The target was a MerR-type helix-turn-helix domain protein from Phycisphaerae, and the sequence used may be just one domain of it. The binder was an antibody Fv, set against a site made of helices, neighbouring loops and a short stretch of strand.

Target sequence: MLTDNVIPRLTTPGVIARRLGQPLHRVLYVLRTRSYISPVAKAGTLRLYDSDAVSAVEQELVAIDAGNNGRDQGRSGKGDKK

Starting heavy and light chains: VH: EVQLVESGGGLIQPGGSLRLSCVVSGFTFSSYDFSWIRQAPGKGLEWVSVIDIRGYTNYADSVKGRFTISRDSSQNTLYLQMNSLRAEDTAVYYCARYLFYDIAWGQGTLVTVSS VL: DIQMTQSPSPLSASVGDRVTITCQASQDIDIYVNWYQQKPGKAPKLLIHDASKLQAGVPSRFSGSGSGTDFTFTISSLQPEDIATYYCQQTFELPWTFGGGTKVEIK

Predicted structure:
């Protein structure tokens, strides 16, 4: 099992957008405003991310799209439960 | 009509504490990220803090450990708790909402830190 | 932190003049620059996002261009109501940082 000893699998914001089926500007907004989503590498100004970041971006966009209907709550995902 | 109204500014001595409020109306509070931005008298704009819709926060280095941003959607209110105030914290403090390109600012509240 | 160096400051011009303000970022920030107008005693108003995209309701005499490190904001024909201080802001990474401002005055 190789865990961190080679070049980790890295993605660009453009690849994240394609994987999630999202416009790039929405992905970039999340990456630039959610400081807990950290790049794992940089190449010049290009920020590179791992699979944890892809999942985090997806969760943030779901929360944004849910609108939260006045609930400032610990529930992720909108309208799913309550 | 979108409104953001800051309050809680005033004159305070160095080392003191102050809590700013930003009460919003005309939009769904829980749908937006919020920031505080400040402007020292006669000077430019400086970003202070941000809080996202899930409650994650970030701060400018100049205020980390002294300022705390928070939000309360039940009261449609954003807060900035300011502790250990210094003269260089003197500024008009604006709240702003953000969602992608949708950005709106309040009119600001003045904080003066002076002996 | 990304520094934004804005020039000129101040700027004096006549009504009808073409006004050009520049910002230079300390690193490549792609297109991620906003431009704000601030009138005395008022909050900043967003005019342009992503270097060149006008906000709704902003008059077409305002424009922006640039990418990488060099950005330009232009008022094609200065009007009396355009007297204000203008700020660039990078939105590429936290902390968001602003240029020092350009106060536009009438000669």
């Amino acid at each position: 099992m190789l865990t961190d000893n080679v070049i980790p699998r890295l993605t660009t914001p453009g690849v994240i957008a394609r994987r999630l089926g999202q416009p790039l500007h929405r992905v970039l907004y999340v990456l630039r405003t959610r400081s807990y989503i950290s790049p794992v590498a940089k190449a010049g100004t290009l920020r590179l991310y791992d699979s944890d970041a892809v999942s985090a971006v997806e969760q943030e966009l779901v929360a944004i799209d849910a609108g939260n209907n006045g609930r400032d709550q610990g529930r992720s995902g909108k309208g799913d439960k309550k | 009509e979108v409104q953001l109204v800051e309050s809680g500014g005033g004159l305070i001595q160095p080392g003191g504490s102050l809590r700013l409020s930003c009460v919003v109306s005309g939009f769904t509070f829980s749908s937006y990220d919020f920031s505080w931005i400040r402007q020292a008298p006669g000077k430019g704009l400086e970003w202070v803090s941000v809080i996202d819709i899930r409650g994650y926060t970030n701060y400018a280095d100049s205020v980390k450990g002294r300022f705390t941003i928070s939000r309360d959607s039940s009261q449609n209110t954003l807060y900035l708790q300011m502790n250990s105030l210094r003269a260089e914290d003197t500024a008009v403090y604006y709240c702003a909402r953000y969602l992608f390109y949708d950005i709106a600012w309040g009119q600001g509240t003045l904080v003066t830190v002076s002996s | 932190d990304i520094q934004m160096t804005q020039s000129p400051s101040p700027l004096s011009a006549s009504v009808g003049d073409r006004v050009t303000i520049t910002c230079q970022a300390s690193q490549d920030i792609d297109i991620y620059v906003n431009w704000y107008q601030q009138k005395p005693g008022k909050a900043p108003k967003l005019l342009i996002h992503d270097a060149s995209k006008l906000q709704a309701g902003v008059p077409s005499r305002f424009s922006g261009s640039g990418s990488g490190t060099d950005f330009t904001f232009t008022i094609s024909s200065l009007q009396p109501e355009d007297i204000a201080t203008y700020y660039c802001q990078q939105t590429f990474e936290l902390p968001w940082t602003f240029g020092g401002g350009t106060k536009v005055e009438i000669k």

Binder residues carry the prefix H: (heavy) or L: (light), and residues without a prefix belong to the target. Numbering is sequential along each chain and follows no antibody scheme. The site included helical Tyr29, Arg32, Glu60, Ala63, Ile64 and Gly67, the loop from Arg34 to Tyr36, and Thr45 with the nearby strand residue Arg47.

All structures and binding effects here were predicted by a model, and none should be taken as an experimental result. Each trial was built on the best design so far, called the reference, and compared with it.

The first trial was H:D33W, upon which the complex was predicted to form far less readily. H:Asp33, in CDR-H1, had made a hydrogen bond to Tyr29 and a salt bridge with Arg34. The variant had no reliable pose from which to read new contacts, but tryptophan is bulky and uncharged, and so could not have supplied that salt bridge. The starting design remained the reference.

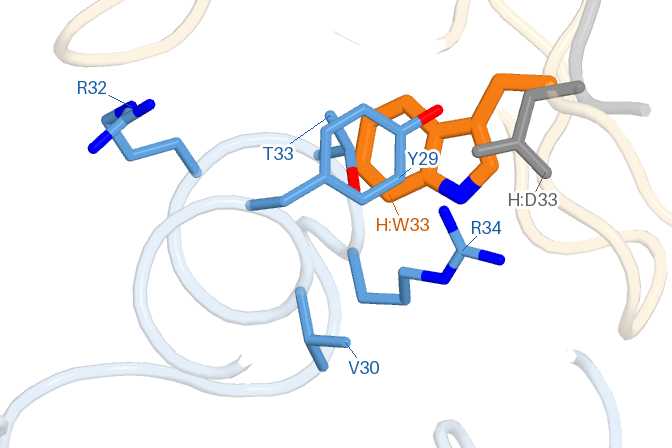
H:D33W overlaid on the earlier pose near Tyr29 and Arg34, with the old side chain in gray, the new one in orange and target residues in blue. Only one of the repeated predictions is pictured each time, with dashes for its possible hydrogen bonds; the text follows the consensus of the predictions, so the two can differ.

Predicted affinity after H:S31N stood about level with the reference. H:Ser31, also in CDR-H1, had hydrogen-bonded to the backbone of Gly67. Asparagine kept that bond and added some packing on the same residue, so either small polar group seemed able to serve. The replacement was not kept.

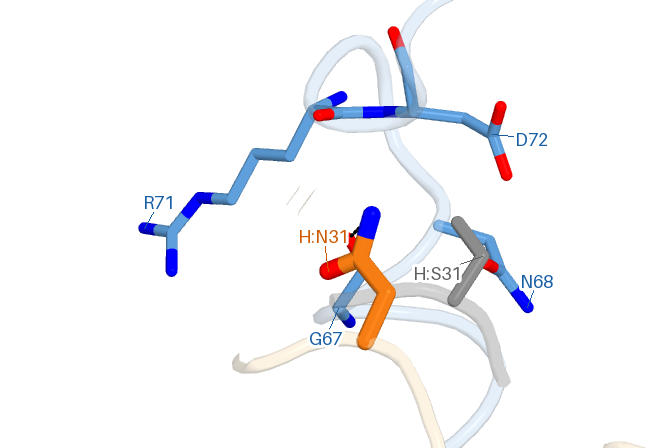
H:S31N beside Gly67 and Asn68.

Modelling of L:T91S placed it level with the reference. This CDR-L3 position bonded to Arg32 through its backbone both before and after. A main-chain bond does not need threonine's methyl group, which probably explained the indifference. Threonine stayed.

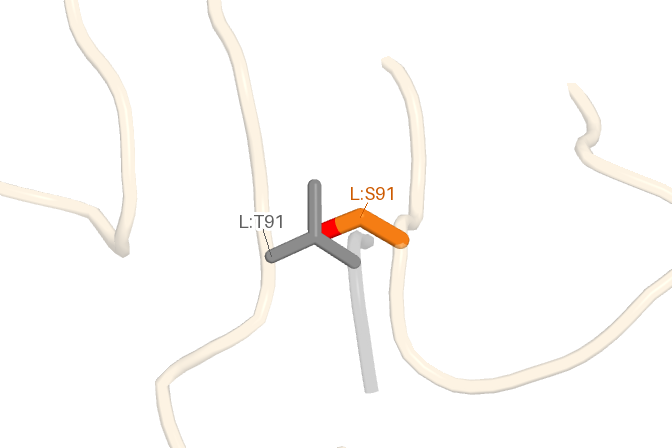
L:T91S, with no target residue close enough to be drawn.

With H:S31A, H:D33I and L:E93R together, the complex was predicted to form much less readily. No dependable pose emerged. The replacements removed the groups that had bonded to Gly67, Tyr29 and Arg34, and put a positive charge where L:Glu93 of CDR-L3 had paired with Arg47. Any of these could have hurt, and none was adopted.

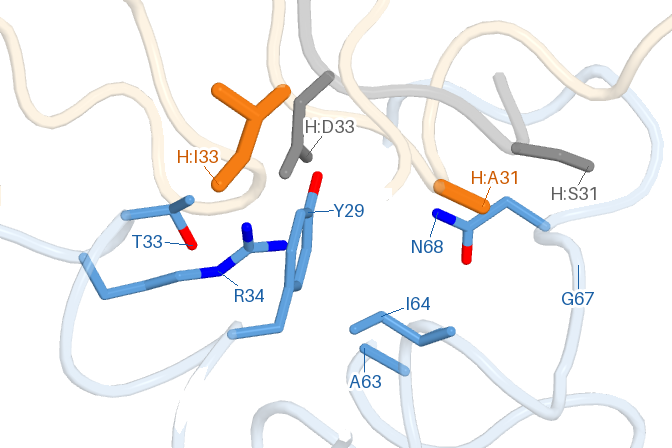
H:D33I and H:S31A overlaid on the earlier pose near Tyr29, Arg34 and Gly67.

Computed affinity after H:S30D, H:D33S and H:Y101L fell far below that of the reference. H:Ser30 had only grazed Gly67, while H:Tyr101 of CDR-H3 had rested on His25. Again the model could not place the complex with confidence. Loss of the H:Asp33 carboxylate was a plausible cause, given the first trial, though it was not isolated here. The set was discarded.

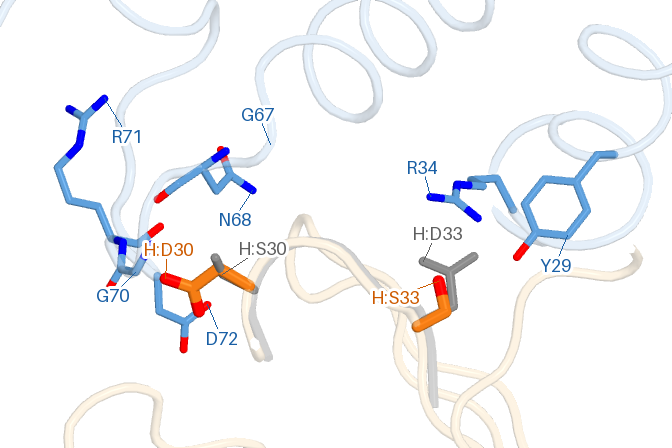
H:D33S and H:S30D overlaid on the earlier pose near Tyr29, Arg34 and Gly67.

The prediction for L:F92W placed it above the reference. Like phenylalanine, tryptophan at this CDR-L3 position packed on Thr45 and Arg47 and made a backbone hydrogen bond to Arg47. Its broader ring may have covered those side chains better, since arginine lies well against an aromatic face. Elsewhere, H:Arg54 gained a hydrogen bond to Tyr36 and L:Tyr32 lost its packing on Leu28. This design became the reference.

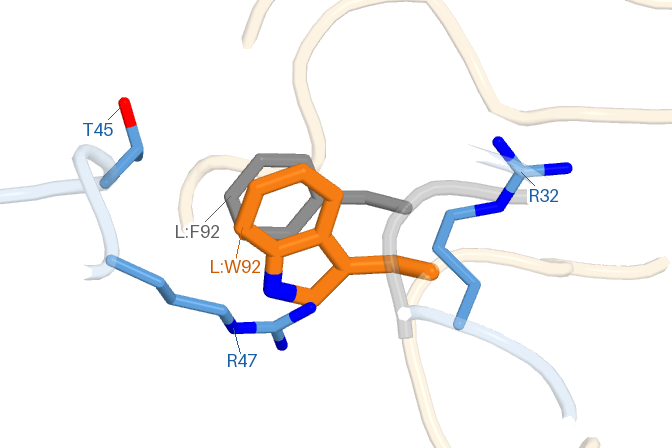
L:F92W with Arg32, Thr45 and Arg47.

Upon H:D33E, H:R54L and L:L94S, the modelled complex formed far less readily. H:Arg54, in CDR-H2, had paired with Glu60, packed on it and Ala63, and bonded to Tyr36. Leucine could offer neither the charge nor the hydrogen bond. Glutamate kept the charge at H:33 on a longer arm, and L:Leu94 had only brushed Thr33 and Ser35. With several changes and no trustworthy pose, the cause stayed open, and the reference was unchanged.

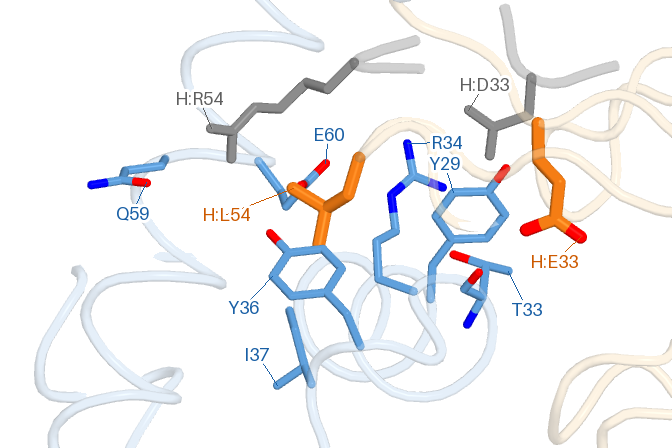
H:R54L and H:D33E overlaid on the earlier pose near Tyr29, Arg34, Tyr36 and Glu60.

Expected affinity after H:T28H, H:N58V and L:T91D stood below that of the reference. H:His28 reached the Gly67 backbone with a hydrogen bond, where threonine had hardly made contact, and L:Asp91 added a salt bridge with Arg32 to its backbone bond. Valine, however, gave up the hydrogen bond from H:Asn58 of CDR-H2 to Ser35. That loss, or the cost of stripping water from a new charge, may have outweighed the gains. All were dropped.

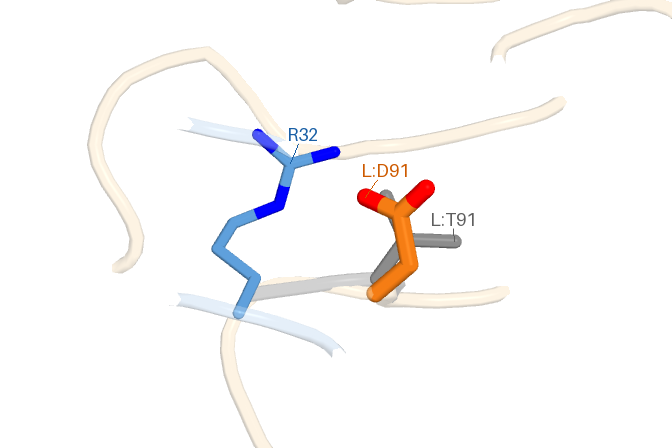
L:T91D next to Arg32.

Modelling of H:I53Y put it far below the reference. H:Ile53, in CDR-H2, had sat on the nonpolar patch of Ala63 and Ile64. Tyrosine left Ile64, packed on Arg34 and Ala63, and hydrogen-bonded to Glu60, and the pose shifted. The light chain picked up contacts, but H:Asn58 lost Ser35 and H:Arg54 lost Ala63. The ring was probably too large for this spot, and isoleucine was retained.

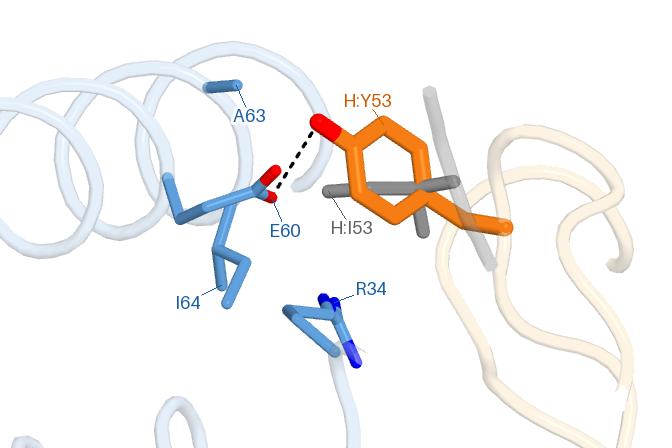
H:I53Y among Arg34, Glu60, Ala63 and Ile64.

Upon H:Y56H, the complex was predicted to form more readily. Both rings at this CDR-H2 position packed on Tyr36, so the local contact did not explain the gain. The pose shifted and H:Arg54 acquired a hydrogen bond to Gln59, which suggested that a smaller ring let the loop settle differently. The replacement joined L:F92W in the reference.

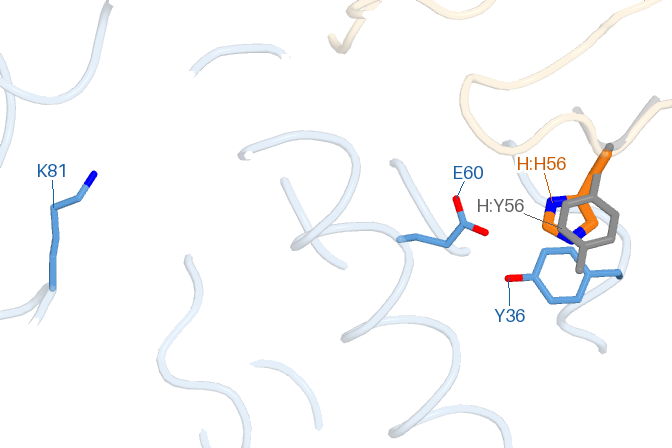
H:Y56H near Tyr36 and Glu60.

Predicted affinity after H:D33Q stood far below that of the reference. Glutamine hydrogen-bonded to Arg34, but the salt bridge and the bond to Tyr29 were gone. A neutral polar group therefore seemed a poor substitute for a carboxylate here, and aspartate stayed.

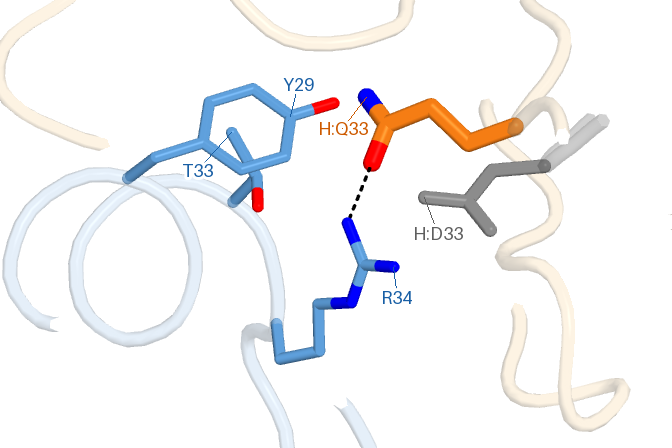
H:D33Q with Tyr29, Thr33 and Arg34.

The model placed L:Y32S about level with the reference. In CDR-L1, tyrosine's packing on Arg32 gave way to a hydrogen bond from serine. H:Tyr98 gained a backbone bond to Tyr29 and H:Tyr101 gained packing on His25, while H:Arg54 lost its bonds to Tyr36 and Gln59, and L:Thr91 lost its bond to Arg32. The exchanges apparently cancelled, and serine was not carried forward.

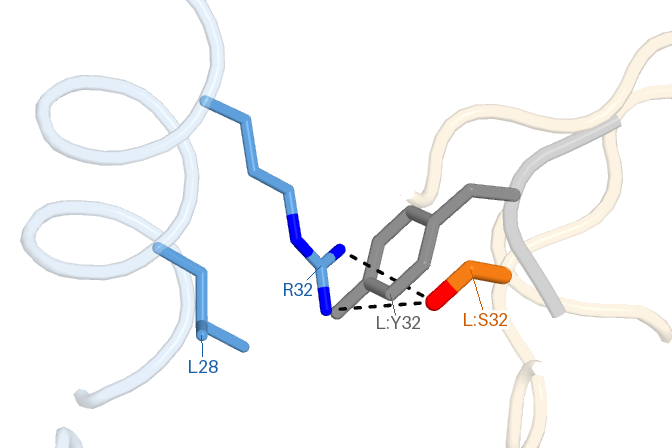
L:Y32S beside Leu28 and Arg32.

With H:D33E alone, the complex was predicted to form about as readily as before. Glutamate preserved both the hydrogen bond to Tyr29 and the salt bridge with Arg34. Since the similarly sized glutamine had fared so poorly, charge appeared to matter more than length. This also pointed to H:R54L or L:L94S as the trouble in the earlier combination, although the background had since changed. The reference kept aspartate.

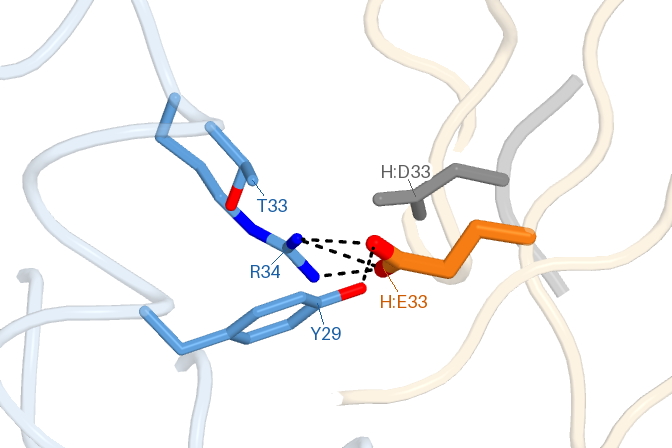
H:D33E with Tyr29, Thr33 and Arg34.

Computed affinity after H:D52A, H:H56F and L:D30Q stood above that of the reference. H:Asp52, in CDR-H2, had formed a salt bridge with Arg34 but lay close to the like-charged Glu60, and alanine removed both the attraction and the likely repulsion. H:Phe56 packed along Arg34, Ser35 and Tyr36, where histidine had packed only on Tyr36. In CDR-L1, L:Gln30 bonded to and packed on Thr45, whereas aspartate had held no steady contact. H:Arg54 also gained packing on Gln59. The credit could not be divided, and all three replacements entered the reference.

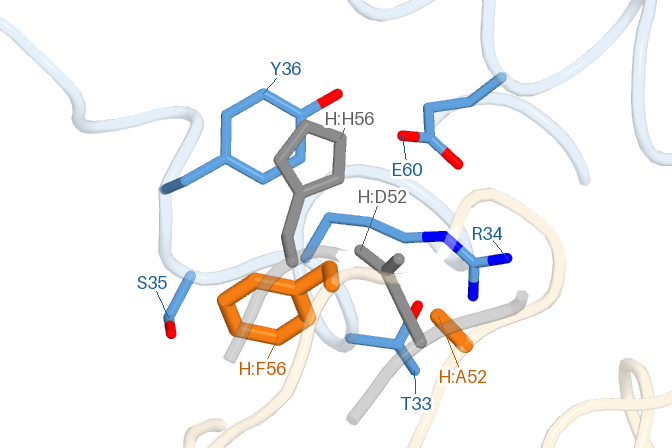
H:H56F and H:D52A near Arg34, Ser35, Tyr36 and Glu60.

The prediction for H:L99M left it level with the reference. Leucine and methionine at this CDR-H3 position both packed on Tyr29 and Ile64, so either flexible nonpolar side chain seemed to suit the surface. Leucine was kept.

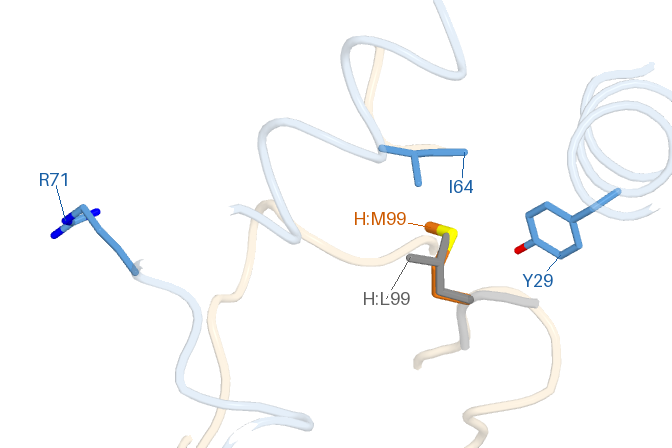
H:L99M near Tyr29 and Ile64.

The best design overall thus differed from the start by H:D52A, H:Y56F (by way of histidine), L:D30Q and L:F92W. It was predicted to bind far better than the starting design, with a confidently modelled interface.

Final heavy and light chains: VH: EVQLVESGGGLIQPGGSLRLSCVVSGFTFSSYDFSWIRQAPGKGLEWVSVIAIRGFTNYADSVKGRFTISRDSSQNTLYLQMNSLRAEDTAVYYCARYLFYDIAWGQGTLVTVSS VL: DIQMTQSPSPLSASVGDRVTITCQASQDIQIYVNWYQQKPGKAPKLLIHDASKLQAGVPSRFSGSGSGTDFTFTISSLQPEDIATYYCQQTWELPWTFGGGTKVEIK

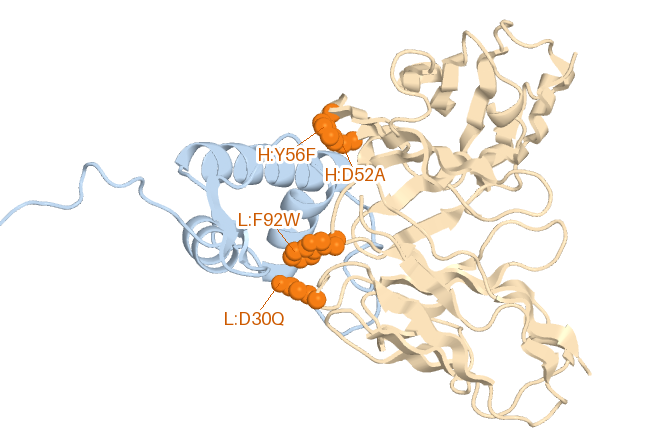
The whole final complex, with the target in pale blue, the binder in pale orange and side chains that differ from the start as orange spheres.

Taken together, the predictions most clearly favored a carboxylate at H:33, either aspartate or glutamate, to engage Tyr29 and Arg34. They also favored a compact nonpolar side chain at H:53 on Ala63 and Ile64, tryptophan at L:92 over Thr45 and Arg47, and a ring smaller than tyrosine at H:56 against Tyr36. H:Ala52 and L:Gln30 were supported only in company with H:Phe56.

The best model also paired H:Arg54 with Glu60, H:Asn58 with Ser35 and L:Glu93 with Arg47. Designs that removed these side chains fared worse, though always with other changes present. H:Leu99 and H:Phe100 covered Tyr29 and Ile64, but the phenylalanine was never varied. H:31, H:99, L:32 and L:91 each tolerated the single replacement tried alone there. The predictions argued against an uncharged residue at H:33, a bulky ring at H:53, and counting on a new hydrogen bond or salt bridge to make up for disturbing established contacts.